Interviewer: The site on this SWIB domain-containing protein from Verrucomicrobiota is largely helical, mixing aromatic rings with charged side chains. How can a nanobody cover the greasy patches while accommodating the charges?

The target is MGEESSQTKTKRQPSAAFSKPVQPDEKLAAIIGHEPLPRTEITRKLWEYIRSHNLQDPAQKTFIKADDKLKEVFDGRDRVNMFEMTKLVFNHVSK

The starting nanobody is QVQLQESGGGTVQPGGSLKLSCSAAPEYFVLFSRVGWFRQAPGQEREFVAGIRLHVVITYYADSVKGRFTISRDNAMNAVYLQMNSVKAEDTAVYYCAAVSLEKKGIKEEDFAYWGQGTQVTVSS

Backbone model:
């Protein structure tokens, strides 16, 4: 009788995905460098860039305005929500 | 380092309401897939209370709080809230906010890698 205790198989170790370095592509590397980095470091460096270049929309802080470099990562968009930005950025890394 | 910060704890009468908040800096908040509330009363094991998936509107509740507690998110404030209504003496506990990283799919306590320091809720008549 199938008790699918689809249990268990937690195969992922705690924080494993966040600790494994991923390789930025050329578009993302123009912002954060070419060094493979854990995702937490990528978002930290990305937010340093955003703050230092005043790219947060002051009226709506959840939105990021693209400069020329970020526009390449944003697939041509001028302005994206920070959650969508995170999705777009992680399309520019290789596993 | 990732820091979750709870607030909103305090003393409330039975039947009353209280709203807890959990927040993080945006560079970390965007990396969470799920946020949950856990609670621990003295001498008890920590237990799940409620959880939410940050990128979609899917919520989860322990049976003991269904219909009384509501979890929600506020992306503008990088925060998750626990609205506690119709509180009972049994709800007295330290409430912890915890988060699951974007790549994990589970909602078991062991899947929560980031934890706040806790906020005390005391239900007293």
């Amino acid at each position: 009788m199938g008790e699918e205790s689809s249990q268990t198989k937690t195969k992922r170790q705690p924080s494993a995905a966040f600790s494994k370095p991923v390789q930025p592509d050329e578009k993302l590397a123009a912002i954060i460098g070419h060094e493979p980095l854990p995702r937490t470091e990528i978002t930290r460096k990305l937010w340093e860039y955003i703050r230092s270049h005043n790219l947060q929309d002051p009226a709506q802080k959840t939105f990021i305005k693209a400069d020329d470099k970020l526009k390449e990562v944003f697939d041509g968009r001028d302005r994206v929500n920070m959650f969508e930005m995170t999705k777009l950025v992680f399309n520019h890394v290789s596993k | 380092q990732v820091q979750l910060q709870e607030s909103g704890g305090g003393t409330v009468q039975p039947g009353g309401s209280l709203k807890l908040s959990c927040s993080a800096a945006p560079e970390y908040f965007v990396l969470f897939s799920r946020v949950g509330w856990f609670r621990q009363a003295p001498g008890q094991e920590r237990e799940f209370v409620a959880g939410i998936r940050l990128h979609v509107v899917i919520t989860y509740y322990a049976d003991s709080v269904k219909g009384r507690f509501t979890i929600s998110r506020d992306n503008a404030m990088n925060a998750v809230y626990l609205q506690m209504n119709s509180v009972k003496a049994e709800d007295t506990a330290v409430y912890y906010c915890a988060a699951v990283s974007l790549e994990k799919k589970g909602i078991k306590e062991e899947d929560f890698a980031y934890w706040g320091q806790g906020t005390q809720v005391t239900v007293s008549s």

Designer: Mainly through its CDR loops, numbered here sequentially along the chain. All structures and binding effects come from computational prediction, not experiment.

Interviewer: What does F29L/L31N do in CDR1?

Designer: Binder Phe29 rests against target Phe83, and Leu31 against target Phe18, Thr40, Thr43 and Phe90. Predicted binding is weaker, with no reliable placement. Lost hydrophobic contact may be why, but either mutation could be responsible.

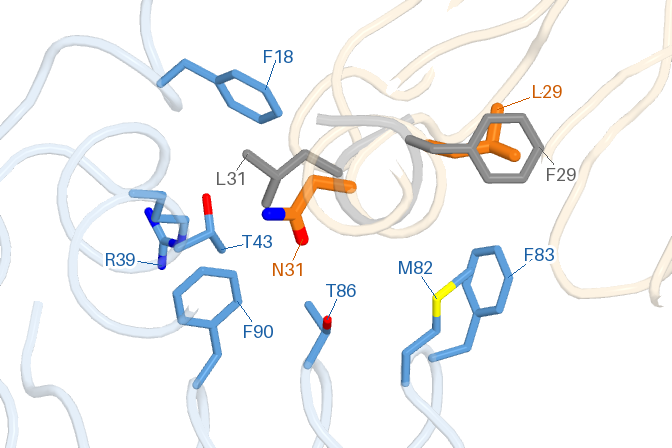
L31N/F29L near target Phe18, Phe83 and Phe90, with old side chains gray, new ones orange and target residues blue. In every panel, a dashed line is a polar contact in that particular model; the text counts only contacts that most of the models share.

Interviewer: And F29W, at that contact with target Phe83?

Designer: The calculation favors it, so it becomes the parent sequence. Trp29 keeps the contact, while the pose shifts and binder Val30 leaves Phe83. The broader ring probably covers it better.

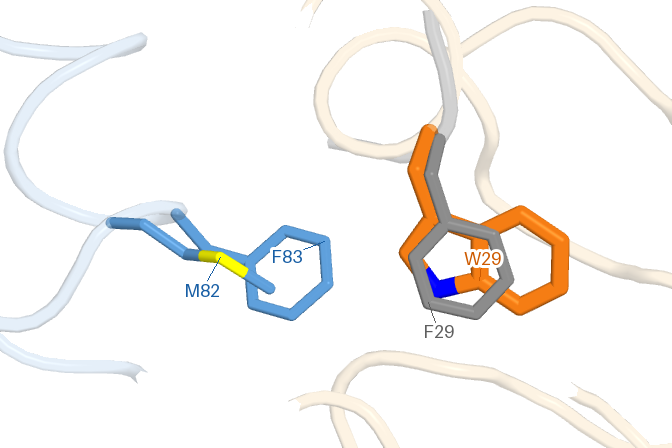
F29W beside target Met82 and Phe83.

Interviewer: What about L31Y?

Designer: Leu31 sits among the target's two phenylalanines and two threonines. The mutation is predicted to be very harmful, leaving the pose uncertain. Tyrosine may be too bulky or polar there.

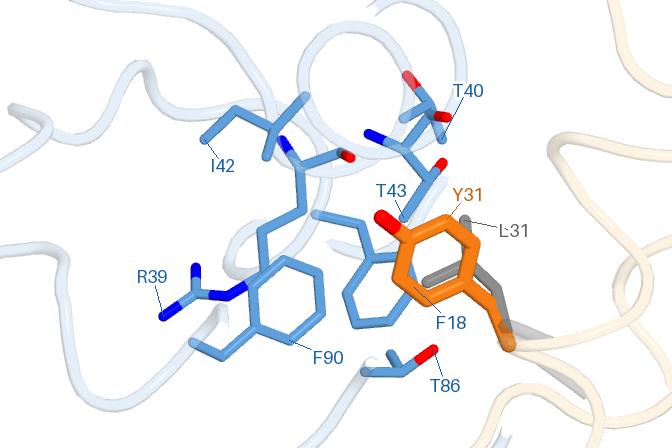
L31Y among target Phe18, Thr40, Thr43 and Phe90.

Interviewer: How does V30A/F32S fare?

Designer: Binder Val30 contacts target Thr43, Trp47 and Met82, while Phe32 only grazes target Phe83. Predicted binding is much weaker, and no dependable pose emerges. Shrinking both could remove interface packing or support for the loop.

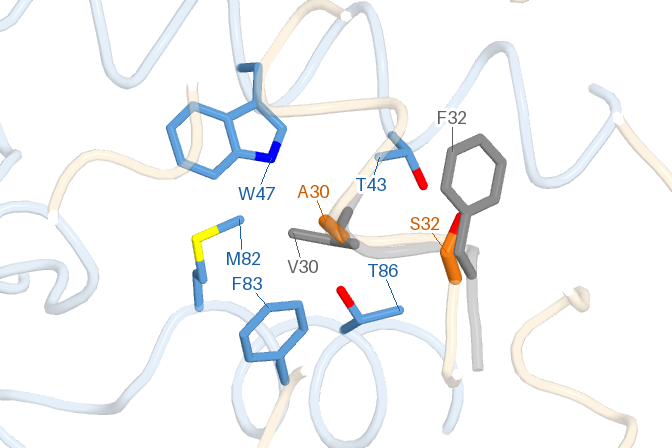
V30A/F32S near target Thr43, Trp47, Met82 and Phe83.

Interviewer: What about H55R/E103D/A113D?

Designer: In CDR2, His55 lies against target Phe83. In CDR3, Glu103 hydrogen-bonds to target Ser15 and touches Phe18, while Ala113 skims target Arg12 and Gln13. Predicted binding is stronger, and all three carry forward. In a shifted pose, Arg55 retains Phe83 and forms a salt bridge with target Glu84, despite the target's positive Lys87 nearby. Asp103 keeps Phe18, and Asp113 brushes Ser15. The bridge may help, but no mutation is isolated.

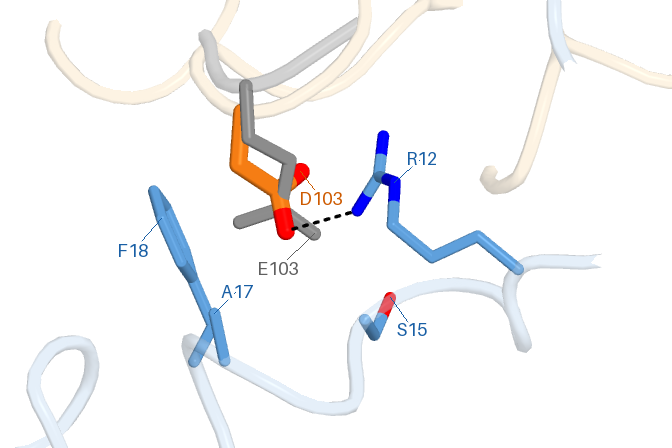
E103D near target Ser15, Ala17 and Phe18.

Interviewer: And D103K/Y114Q?

Designer: Binder Asp103 touches target Phe18, while Tyr114 has no lasting partner. The pair is strongly disfavored by the calculation. The pose moves, Lys103 approaches target Arg39, Gln114 grazes target Pro14, and binder Leu102 loses Phe18. Repulsion between lysine and arginine plausibly contributes.

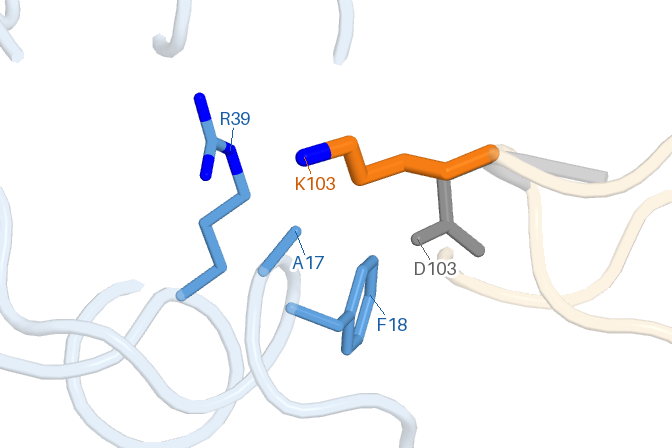
D103K near target Phe18 and Arg39.

Interviewer: How about R53D/R55F/D103E?

Designer: Binder Arg53 makes no consistent contact, Arg55 meets target Phe83 and Glu84, and Asp103 meets target Phe18. Together these mutations are predicted to be harmful. Asp53 stays unengaged and both aromatic contacts survive, but Phe55 cannot form the salt bridge, which may matter.

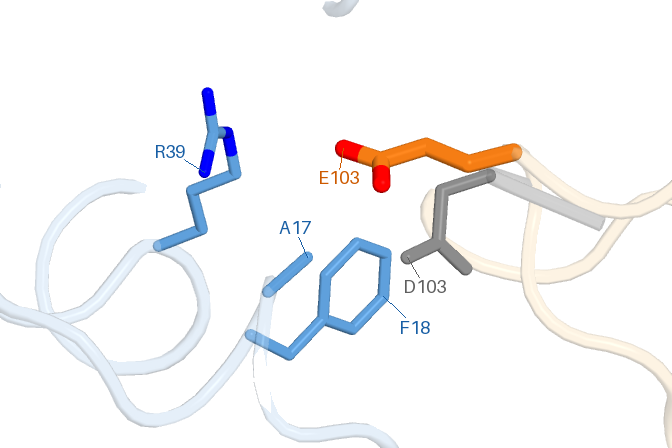
D103E near target Ala17, Phe18 and Arg39.

Interviewer: What happens with L31R?

Designer: Leu31 still nestles between target Phe18, Thr40, Thr43 and Phe90. Predicted binding becomes far weaker, without a trustworthy pose. Burying a long, charged side chain there is probably costly.

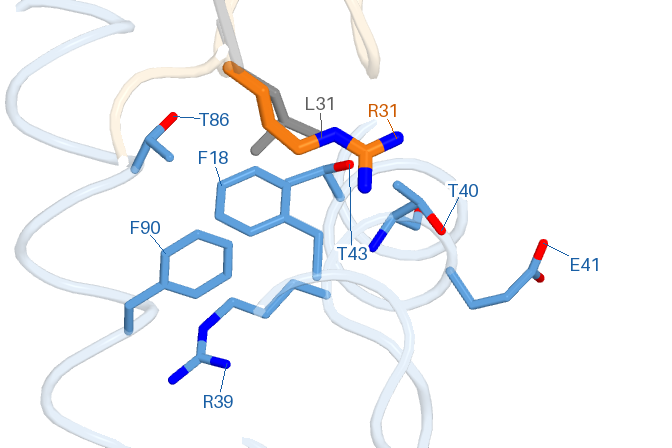
L31R among target Phe18, Arg39, Thr43 and Phe90.

Interviewer: And next door, V30H?

Designer: Val30 now leans on target Met82. The calculation strongly disfavors this variant and cannot place it reliably. A polar ring may fit poorly where compact valine sits.

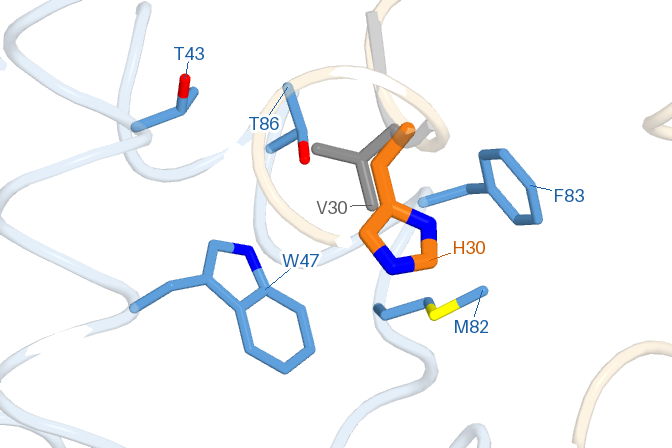
V30H near target Trp47, Met82 and Thr86.

Interviewer: What does R53L do?

Designer: Binder Arg53 has no regular partner on the target. The mutation is predicted to be harmless but no gain, so the parent sequence stays. Leucine finds no partner either, which probably explains it.

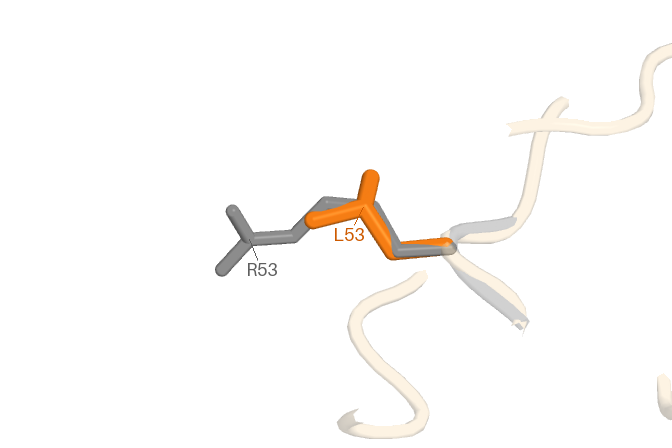
R53L, with no target residue close enough to draw.

Interviewer: And R34A/R55F/D103E?

Designer: Binder Arg34 lacks a stable contact, while Arg55 and Asp103 engage the target as before. Predicted binding is weaker. Ala34 stays unengaged, Phe55 keeps target Phe83 without the bridge, and Glu103 only brushes target Ala17 and Phe18. Binder Ser101 replaces Leu102 against Phe18. Two disfavored variants now share R55F/D103E, casting suspicion on that pair.

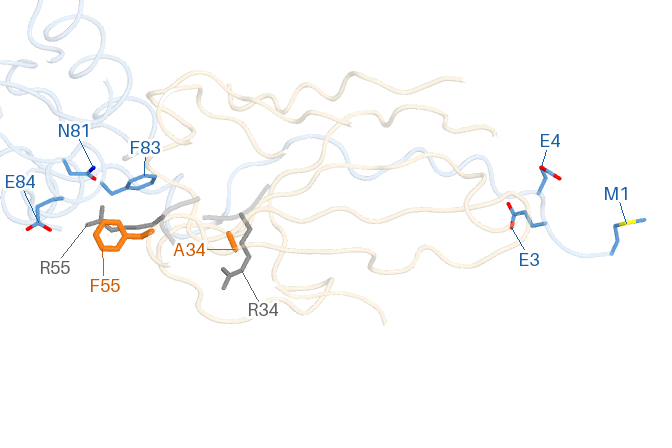
R55F/R34A near target Asn81, Phe83 and Glu84.

Interviewer: What about L54I/Y114W?

Designer: Binder Leu54 touches target Phe83, and Tyr114 remains unengaged. This pair is predicted to be helpful and joins the parent sequence. As the pose adjusts, Ile54 keeps Phe83, Trp114 reaches target Pro14 and Phe18, and binder Val30 gains target Thr86. The added hydrophobic contact is a plausible reason.

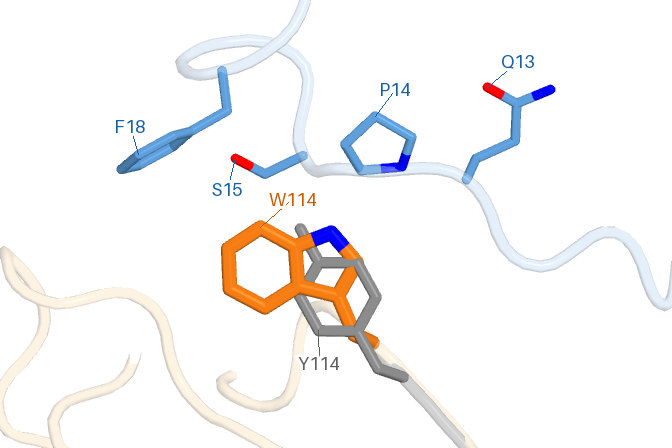
Y114W beside target Pro14 and Phe18.

Interviewer: And I54L/S101Q?

Designer: Binder Ile54 contacts target Phe83, and Ser101 target Phe18. Predicted binding is about unchanged, and neither mutation is kept. Both contacts persist in a shifted pose. Binder Arg55 regains its bridge to target Glu84 while Trp114 loses target Pro14, changes that may offset each other.

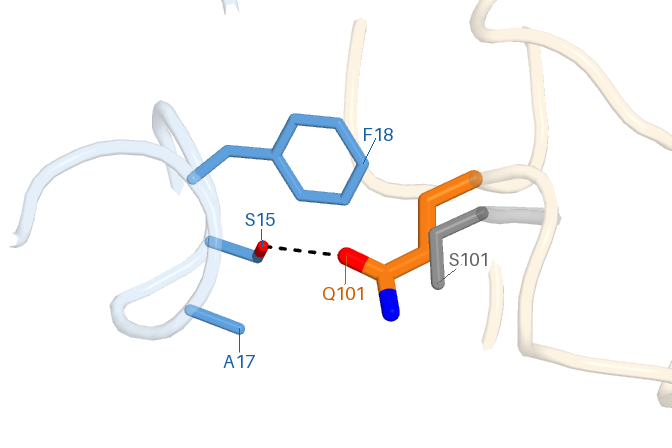
S101Q near target Ser15, Ala17 and Phe18.

Interviewer: What does L31N do alone?

Designer: Leu31 has its same partners, target Phe18, Thr40, Thr43 and Phe90. The mutation is predicted to be very harmful. Asn31 keeps Phe18 and hydrogen-bonds to Thr43 but loses the others, and binder Leu102 leaves Phe18. A hydrogen bond apparently cannot replace leucine's nonpolar fit.

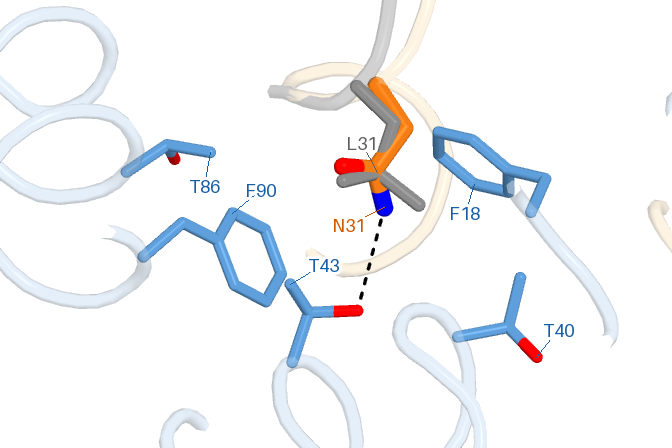
L31N among target Phe18, Thr40, Thr43 and Phe90.

Interviewer: How does V30L/R55F/W114Y fare?

Designer: Binder Val30 touches target Met82 and Thr86, Arg55 target Phe83, and Trp114 target Pro14 and Phe18. Predicted binding is much weaker, and the placement is unreliable. Leucine might crowd position 30, but the other mutations could equally be responsible.

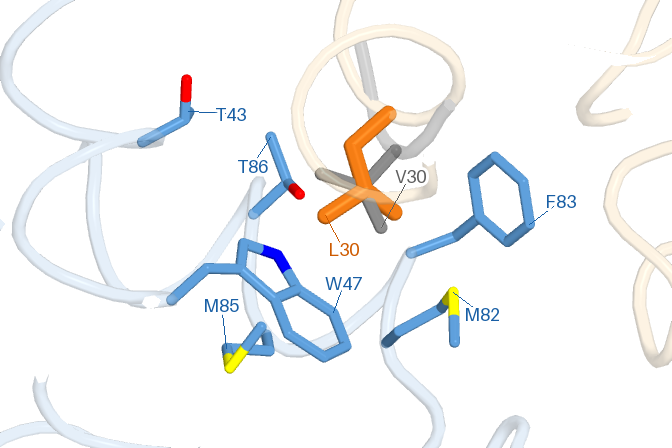
V30L near target Trp47, Met82 and Thr86.

Interviewer: And Y28D/R55E/S101W?

Designer: Binder Tyr28 skims target Thr40 and Arg44, Arg55 lies on target Phe83 near Lys87, and Ser101 touches target Phe18. The calculation favors this variant, and all three are kept. In a shifted pose, Asp28 forms a salt bridge with Arg44, Glu55 forms one with Lys87 while retaining Phe83, and Trp101 contacts Phe18 and target Arg39. Binder Asp113 gains Phe18, Leu31 and Leu102 lose it, and Trp114 loses target Pro14. Better charge matching probably helps, though the contributions cannot be separated.

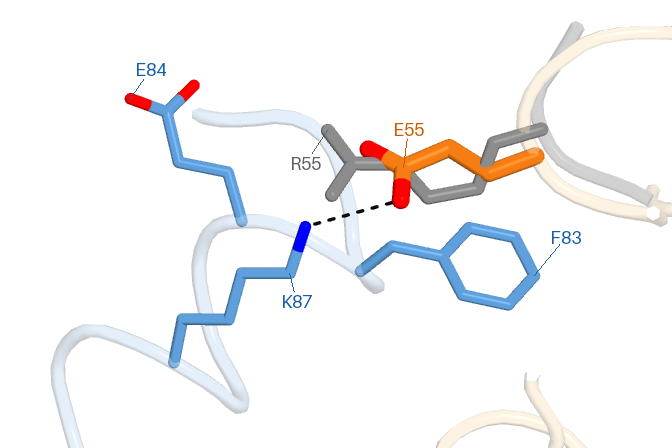
R55E near target Phe83, Glu84 and Lys87.

Interviewer: Which design comes out best overall?

Designer: That one, with a confidently modelled interface and far stronger predicted binding than the start. It carries Y28D/F29W/L54I/H55E/S101W/E103D/A113D/Y114W.

Its sequence is QVQLQESGGGTVQPGGSLKLSCSAAPEDWVLFSRVGWFRQAPGQEREFVAGIRIEVVITYYADSVKGRFTISRDNAMNAVYLQMNSVKAEDTAVYYCAAVWLDKKGIKEEDFDWWGQGTQVTVSS

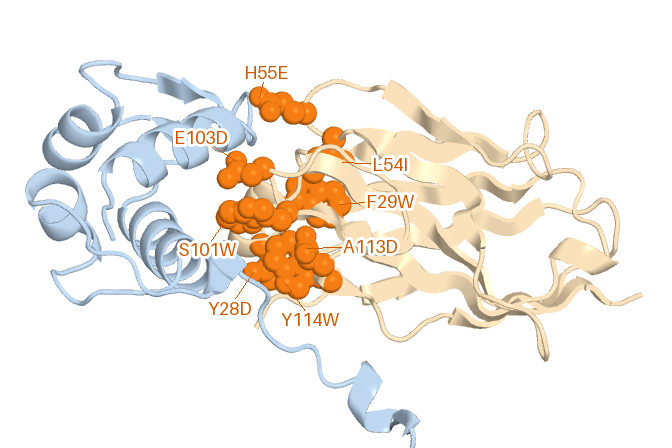
The final complex, with the target pale blue, the binder pale orange and side chains differing from the start as orange spheres.

Interviewer: So what does this target want from a binder?

Designer: The predictions favor compact hydrophobic side chains at the center: Val30 against target Thr43, Met82 and Thr86, and Leu31 against target Thr40, Thr43 and Phe90. Around them, they favor broad rings, with Trp29 on target Phe83, and Trp101 and Trp114 on target Phe18.

The favored design also matches the target's positive charges with acids: binder Glu27 with Arg51, Asp28 with Arg44, and Glu55 with Lys87. Only Trp29's benefit is shown in isolation.

The calculations argue against histidine at 30 and polar, charged or bulky replacements at 31. Less certainly, they discourage phenylalanine at 55, and lysine at 103 near target Arg39.